The target is Kbp, a bacterial potassium binding protein.

Target sequence: MSNEEGIAGGAGMEGAAGGAGKTERTYVVQSGDTLSKIAKQYYGDANKYMDIFNANKDKLSDPDKIQVGQELIIP

Starting antibody Fv, numbered sequentially along each chain: VH: EVQLVQSGAEVKKPGSSVKVSCKASGYTFTNSFIHWVRQAPGQGLEWIGYILTDDGDAKYAQKFQGRVTLTSDKSTSTAYMELSSLRSEDTAVYYCARQSMSIPGFLVWGQGTTVTVSS VL: DIQMTQSPSSLSASVGDRVTITCRASEHVRNYLSWYQQKPGKVPKLLIYNADTLQEGVPSRFSGSGSGTDFTLTISSLQPEDVATYYCQHIFRTPQTFGQGTRLEIK

Backbone model:
């Protein structure tokens, strides 16, 4: 019995049904930020910037081009 | 065009240290990763670590933790790798390589620095 | 650490052949996978990033596919200048390990 329903195993779900959307946190870009610095802040690994970029492709076309005041999803 | 130019070949005795430089030109040095990779004769590529040029944060492969130090100097656009307590197994070509934010791969490589460790 | 295992370790093929090299990651790396070509005496050259995006200036006979743990580099019609060793690499997290390499020769 290595499975635990609704609790462990990559599922961050609440309750028996799971089902709720994942909690999303956000970050508003500050002066001097880069996606790599933001990733280091949230993940301890600057190379995780790609996860942030991929979560925000509706706003970002280039991971080098973020703007102060942009609100980014931090997955 | 971005270029990475490395320091010249080194011949070292076991137990000593080597410091290899990697000078960037043709673009902004900051906001990128400088990775270090080595290749022993006839062998594959081995990742050593990176330094983030914005703040000097460095990460290392476990194998090299404690023997390697990565630093950078923004004023000269130069990254450095120092490897201490050299052994014959450290004989290799050492490369620096740049990963930009836009292209998540090692697009630009230095020409390599041959380090030979022999008595 | 995530291990990257390439197959085959070496191969010989004829000009015009379709060549396939595989790379397997020991853990899921999404599509954060690159392929490099290294010709004898030369520095490595980036061919593919994000698993399937062809780097500018790389011939269109090269392509990449896969995601997660299983990735493939394909050369649709082998040319004499493709003699090289090919490496995959993930950049999903530290350490950003390479595969052991695949040596490709013309027979």
């Amino acid at each position: 019995m290595s499975n635990e329903e609704g609790i462990a195993g990559g599922a961050g779900m609440e309750g028996a049904a799971g089902g709720a959307g994942k909690t999303e946190r956000t970050y508003v870009v500050q002066s001097g930020d880069t996606l790599s610095k933001i990733a280091k802040q949230y993940y301890g690994d600057a190379n995780k910037y790609m996860d942030i970029f991929n979560a925000n492709k509706d706003k970002l076309s280039d991971p080098d081009k973020i703007q102060v005041g942009q609100e980014l999803i931090i997955p | 065009e971005v270029q990475l130019v490395q320091s010249g070949a080194e011949v070292k005795k076991p137990g000593s240290s080597v410091k290899v430089s990697c000078k960037a030109s043709g673009y902004t040095f900051t906001n990128s990763f400088i990775h270090w990779v080595r290749q022993a004769p006839g062998q594959g590529l081995e990742w050593i670590g990176y330094i983030l040029t914005d703040d000097g944060d460095a990460k290392y492969a476990q194998k090299f933790q404690g023997r390697v130090t990565l630093t950078s100097d923004k004023s000269t656009s130069t990254a450095y790798m120092e490897l201490s307590s050299l052994r014959s197994e450290d004989t290799a070509v050492y490369y620096c390589a740049r990963q930009s934010m836009s292209i998540p791969g090692f697009l630009v490589w230095g020409q390599g620095t041959t380090v030979t460790v022999s008595s | 650490d995530i291990q990257m295992t390439q197959s085959p370790s070496s191969l010989s093929a004829s000009v015009g052949d379709r060549v396939t090299i595989t790379c397997r990651a020991s853990e899921h790396v999404r599509n954060y996978l690159s392929w490099y070509q290294q010709k004898p005496g030369k520095v490595p050259k980036l061919l593919i990033y994000n698993a399937d995006t062809l780097q500018e200036g790389v011939p269109s006979r090269f392509s990449g596919s896969g995601s997660g743990t299983d990735f493939t580099l394909t050369i649709s019609s082998l040319q004499p200048e493709d003699v090289a060793t090919y490496y995959c690499q993930h950049i999903f997290r530290t350490p950003q390990t390479f595969g052991q390499g695949t040596r490709l020769e013309i027979k």

All structures and binding outcomes here are computed, not measured.

## Mutant 1

What do heavy-chain N31K and D54N do alongside light-chain R30I and I91V?

Prediction: Computed binding drops sharply, leaving no reliable pose. Originally, heavy-chain Asn31 hydrogen-bonds to target Asp64, and light-chain Arg30 pairs with target Asp51. Losing these polar partners may hurt, but no mutation is isolated.

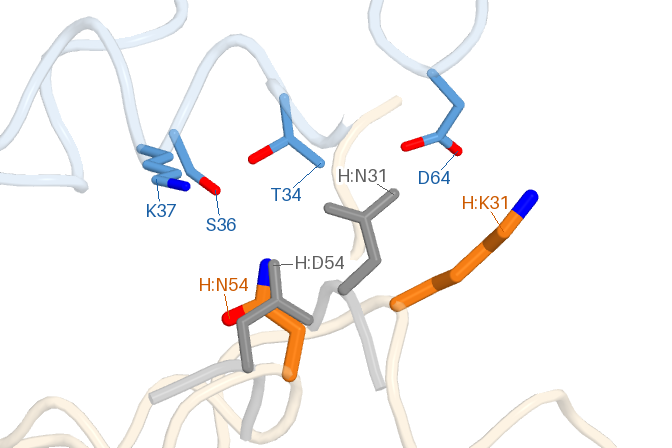
Heavy-chain D54N and N31K near target Thr34, Lys37 and Asp64, with old side chains gray, new ones orange and target residues blue. Throughout, dashed lines are the polar contacts of just the one model drawn; some don't hold up in repeat predictions, and the text doesn't count them.

## Mutant 2

What if light-chain F92G removes a ring from CDR-L3?

Prediction: The mutant scores above the start and becomes the current lead. Phe92 only grazes target Lys48. With glycine there, light-chain Arg93 packs against Lys48 and light-chain Gln96 hydrogen-bonds to target Asn47, although light-chain Ile91 stops packing on target Met50. Less bulk probably lets the loop settle.

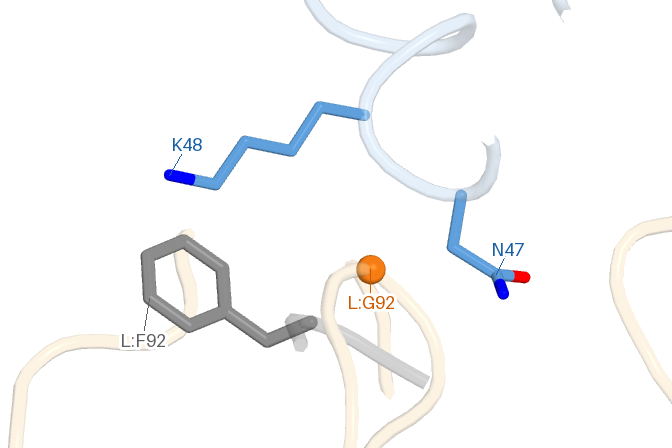
Light-chain F92G beside target Asn47 and Lys48.

## Mutant 3

How does heavy-chain Q99K fare with light-chain Y32F?

Prediction: It scores far below the current lead, and its placement is uncertain. Heavy-chain Gln99 normally hydrogen-bonds to target Asn47, and light-chain Tyr32 to target Asp51 and Asn54. Phenylalanine lacks the hydroxyl and lysine adds charge, so either could contribute.

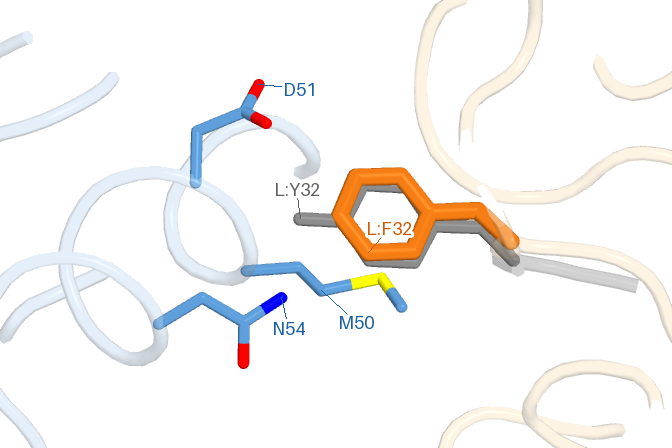
Light-chain Y32F with target Met50, Asp51 and Asn54.

## Mutant 4

What follows from heavy-chain Y50K and K59I plus light-chain I91M and R93H?

Prediction: These mutations are expected to destabilize the complex severely, and no dependable pose emerges. Light-chain Arg93 packs on target Lys48 in the current lead, while the other replaced residues merely brush target Gly44 to Asn47. These contacts do not single out a cause.

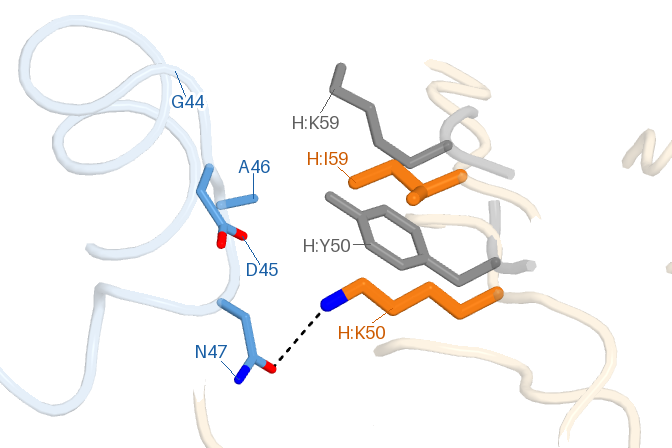
Heavy-chain Y50K and K59I along target Gly44 to Asn47.

## Mutant 5

What happens with heavy-chain Y50F and light-chain R30E?

Prediction: Computed binding goes down. Light-chain Glu30 cannot keep arginine's salt bridge to target Asp51, and light-chain Tyr32 stops packing on that aspartate. Heavy-chain Phe50 retains only a glancing contact with target Asn47. Charge reversal is a plausible cause, though not tested alone.

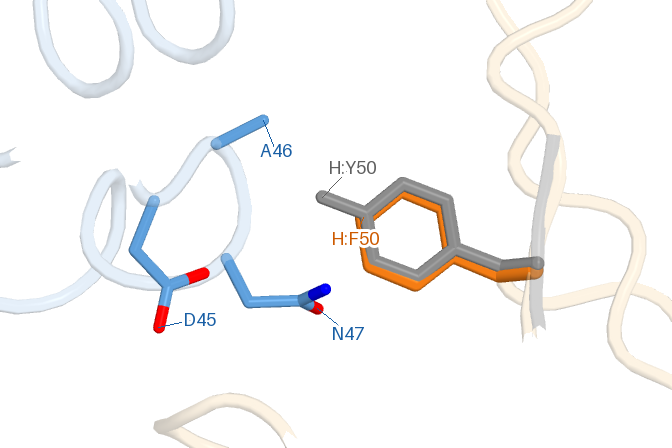
Heavy-chain Y50F near target Asp45, Ala46 and Asn47.

## Mutant 6

What about heavy-chain F33E and S100Y with light-chain Y32S and I91P?

Prediction: The score falls far below the current lead's, without a trustworthy pose. Heavy-chain Phe33 normally covers target Ala46, Asn47 and Tyr49, and light-chain Tyr32 lies against target Met50 and Asp51. Replacing both rings with polar groups probably sacrifices packing, though the other mutations may contribute.

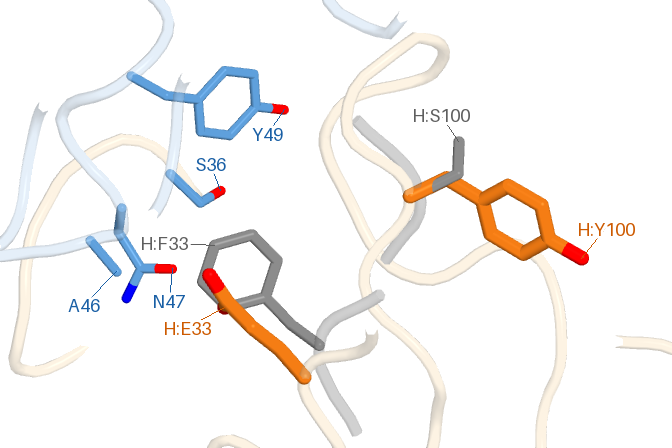
Heavy-chain F33E and S100Y near target Ala46, Asn47 and Tyr49.

## Mutant 7

How do heavy-chain D54Q and light-chain R93P affect the interface?

Prediction: The pair is predicted to destabilize the complex. Heavy-chain Gln54 still packs on target Lys37 and adds a hydrogen bond to target Thr34, while light-chain Pro93 keeps touching target Lys48. However, hydrogen bonds vanish from heavy-chain Ser102 to target Asp62 and Asp64, and from light-chain Gln96 to target Asn47, perhaps outweighing the gain.

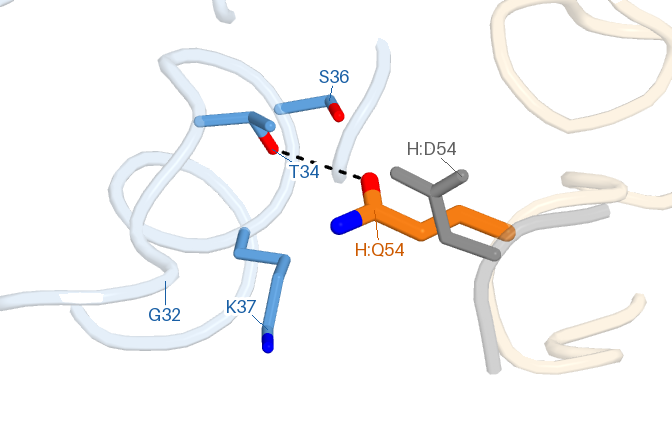
Heavy-chain D54Q near target Thr34 and Lys37.

## Mutant 8

What does an acidic side chain do in light-chain G92E?

Prediction: Computed binding declines. Glu92 forms a salt bridge with target Lys48, but light-chain Arg93 loses its packing there and light-chain Arg30 ends up near that like charge. Light-chain Thr94 also loses its backbone bond to target Asp45. As with phenylalanine, a side chain here seems to disturb its neighbours.

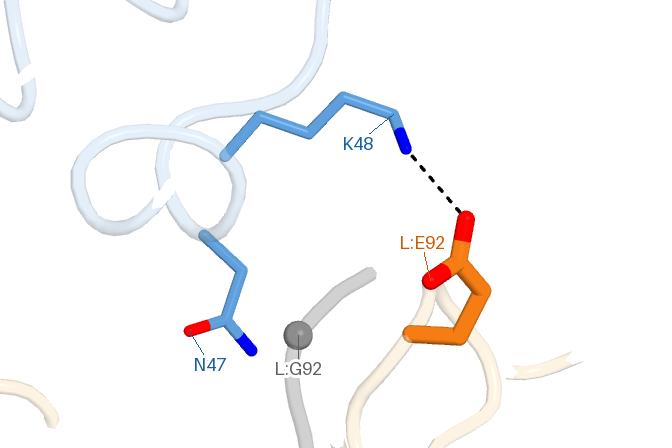
Light-chain G92E beside target Asn47 and Lys48.

## Mutant 9

What is the effect of heavy-chain P104R in CDR-H3?

Prediction: Alone, it is predicted to destabilize the complex greatly, with no credible pose. Pro104 packs on target Met50. A long, charged arginine probably suits that nonpolar contact poorly and may loosen the loop.

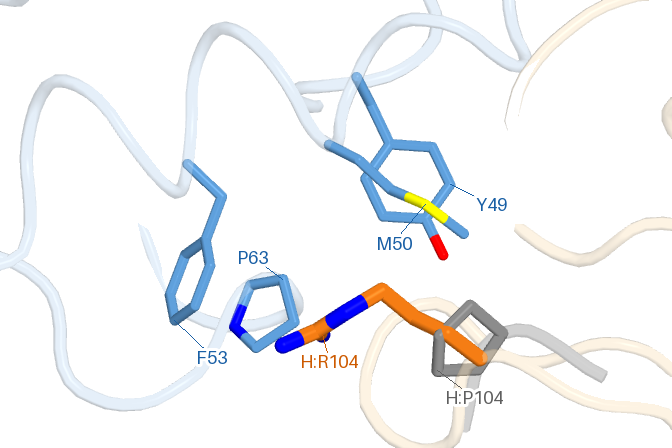
Heavy-chain P104R near target Tyr49, Met50, Phe53 and Pro63.

## Mutant 10

How do heavy-chain M101L and S102R work together?

Prediction: Computed binding goes up, making this the current lead. Arg102 replaces serine's hydrogen bonds to target Asp62 and Asp64 with salt bridges. Leu101 keeps the backbone bond to target Tyr49 and meets target Pro63, but gives up packing on target Leu35, Ser36 and Asp64. Charge pairing may explain the gain.

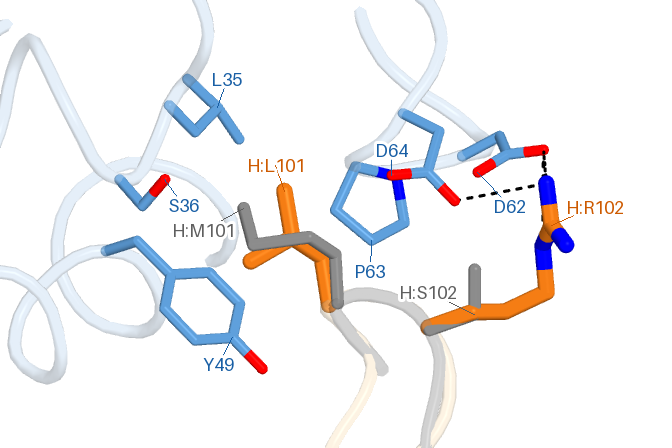
Heavy-chain M101L and S102R near target Tyr49, Asp62, Pro63 and Asp64.

## Mutant 11

Does light-chain Q55H in CDR-L2 alter anything?

Prediction: The mutant scores about level with the current lead and is not kept. Neither glutamine nor histidine makes lasting contact with Kbp.

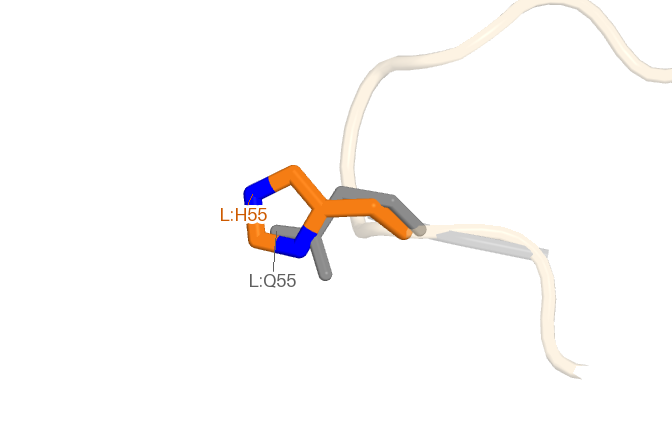
Light-chain Q55H, with no target residue close enough to draw.

## Mutant 12

What if heavy-chain R102S accompanies light-chain Y32F?

Prediction: It scores below the current lead. Heavy-chain Ser102 hydrogen-bonds to target Asp62, but the salt bridges are gone. Light-chain Phe32 still packs on target Met50 while losing its hold on target Asp51 and Asn54. Both polar losses probably matter, in unknown proportion.

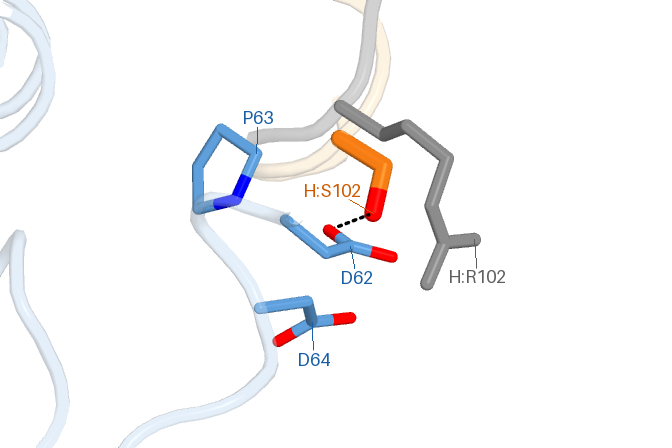
Heavy-chain R102S with target Asp62, Pro63 and Asp64.

## Mutant 13

What comes of heavy-chain L52V, S100E and L101M with light-chain T94S?

Prediction: The set is expected to stabilize the complex and becomes the current lead. Heavy-chain Met101 regains packing on target Leu35 and Ser36, and light-chain Ser94 preserves threonine's bonds to target Asp45. Heavy-chain Val52 remains peripheral, while Glu100 loses serine's backbone bond to target Tyr49. Heavy-chain Tyr50 gains hydrogen bonds to target Asp45 and Ala46, and heavy-chain Lys59 to target Gly44. Credit cannot be assigned to one mutation.

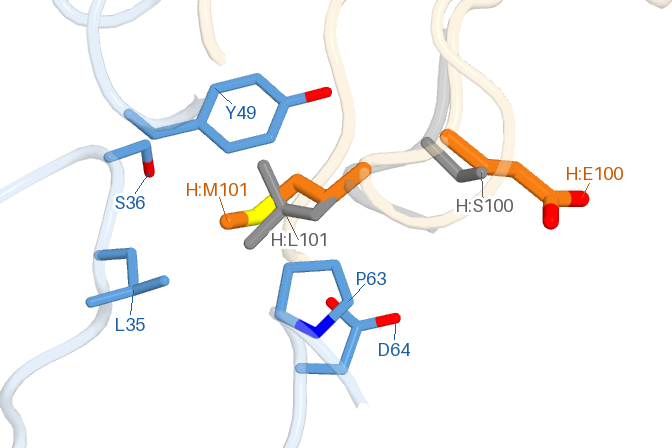
Heavy-chain L101M and S100E near target Leu35, Ser36 and Tyr49.

## Mutant 14

What does heavy-chain F106M do?

Prediction: Computed binding decreases. Neither side chain steadily touches Kbp, yet hydrogen bonds disappear between light-chain Tyr32 and target Met50, and between light-chain Gly92 and target Asn47. The ring may support those loops from within the antibody.

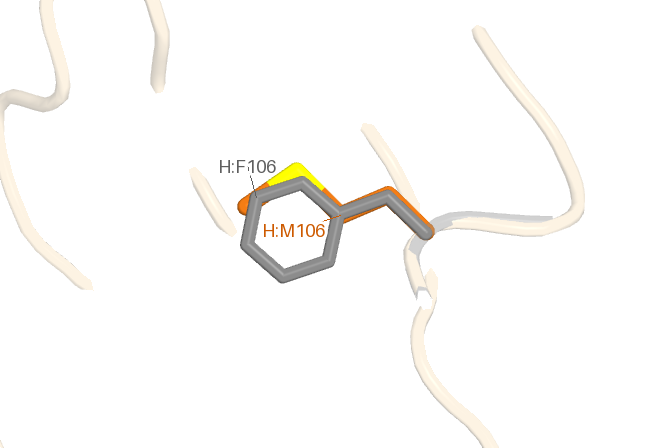
Heavy-chain F106M, with no target residue within drawing range.

## Mutant 15

How do light-chain I91A and Q96L fare?

Prediction: They score below the current lead. Leu96 packs on target Asn47, which glutamine only skims, but Ala91 no longer reaches target Met50. Light-chain Gly92 loses its bond to Asn47 and Arg93 its packing on target Lys48, suggesting that CDR-L3 shifts.

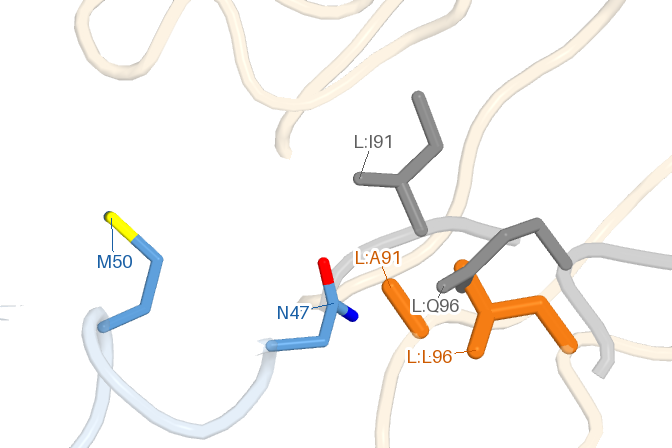
Light-chain I91A and Q96L near target Asn47 and Met50.

## What Kbp wants from a binder

The best design is mutant 13, which scores far above the start and has a confidently predicted interface. It carries heavy-chain L52V, S100E and S102R and light-chain F92G and T94S.

Final sequence: VH: EVQLVQSGAEVKKPGSSVKVSCKASGYTFTNSFIHWVRQAPGQGLEWIGYIVTDDGDAKYAQKFQGRVTLTSDKSTSTAYMELSSLRSEDTAVYYCARQEMRIPGFLVWGQGTTVTVSS VL: DIQMTQSPSSLSASVGDRVTITCRASEHVRNYLSWYQQKPGKVPKLLIYNADTLQEGVPSRFSGSGSGTDFTLTISSLQPEDVATYYCQHIGRSPQTFGQGTRLEIK

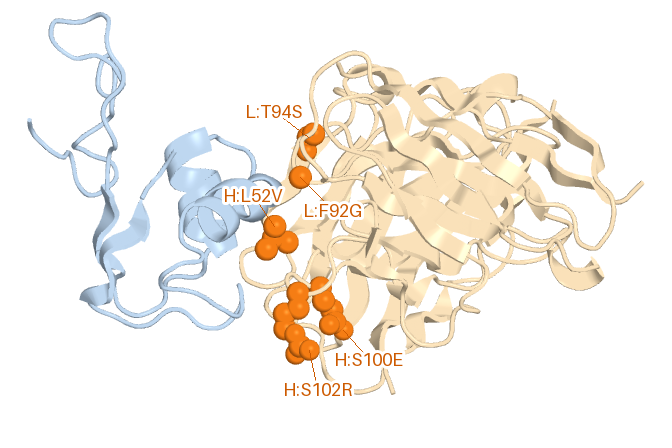
The final complex, with the target pale blue, the binder pale orange and side chains that differ from the start as orange spheres.

The predictions favor nonpolar packing around target Tyr49 and Met50, supplied by heavy-chain Phe33, Met101 and Pro104 and light-chain Tyr32. They also favor complementary charges: heavy-chain Arg102 by target Asp62 and Asp64, light-chain Arg30 by target Asp51, and heavy-chain Asp54 and Asp57 by target Lys37 and Lys40.

Hydrogen bonds complete the modelled interface, from light-chain Tyr32 to target Asp51 and Asn54, heavy-chain Gln99 to target Asn47, and heavy-chain Tyr50 and light-chain Ser94 to target Asp45. Many of these preferences rest on combined mutations. The clearest predicted things to avoid are phenylalanine or glutamate in place of light-chain Gly92, arginine at heavy-chain 104, and methionine in place of heavy-chain Phe106.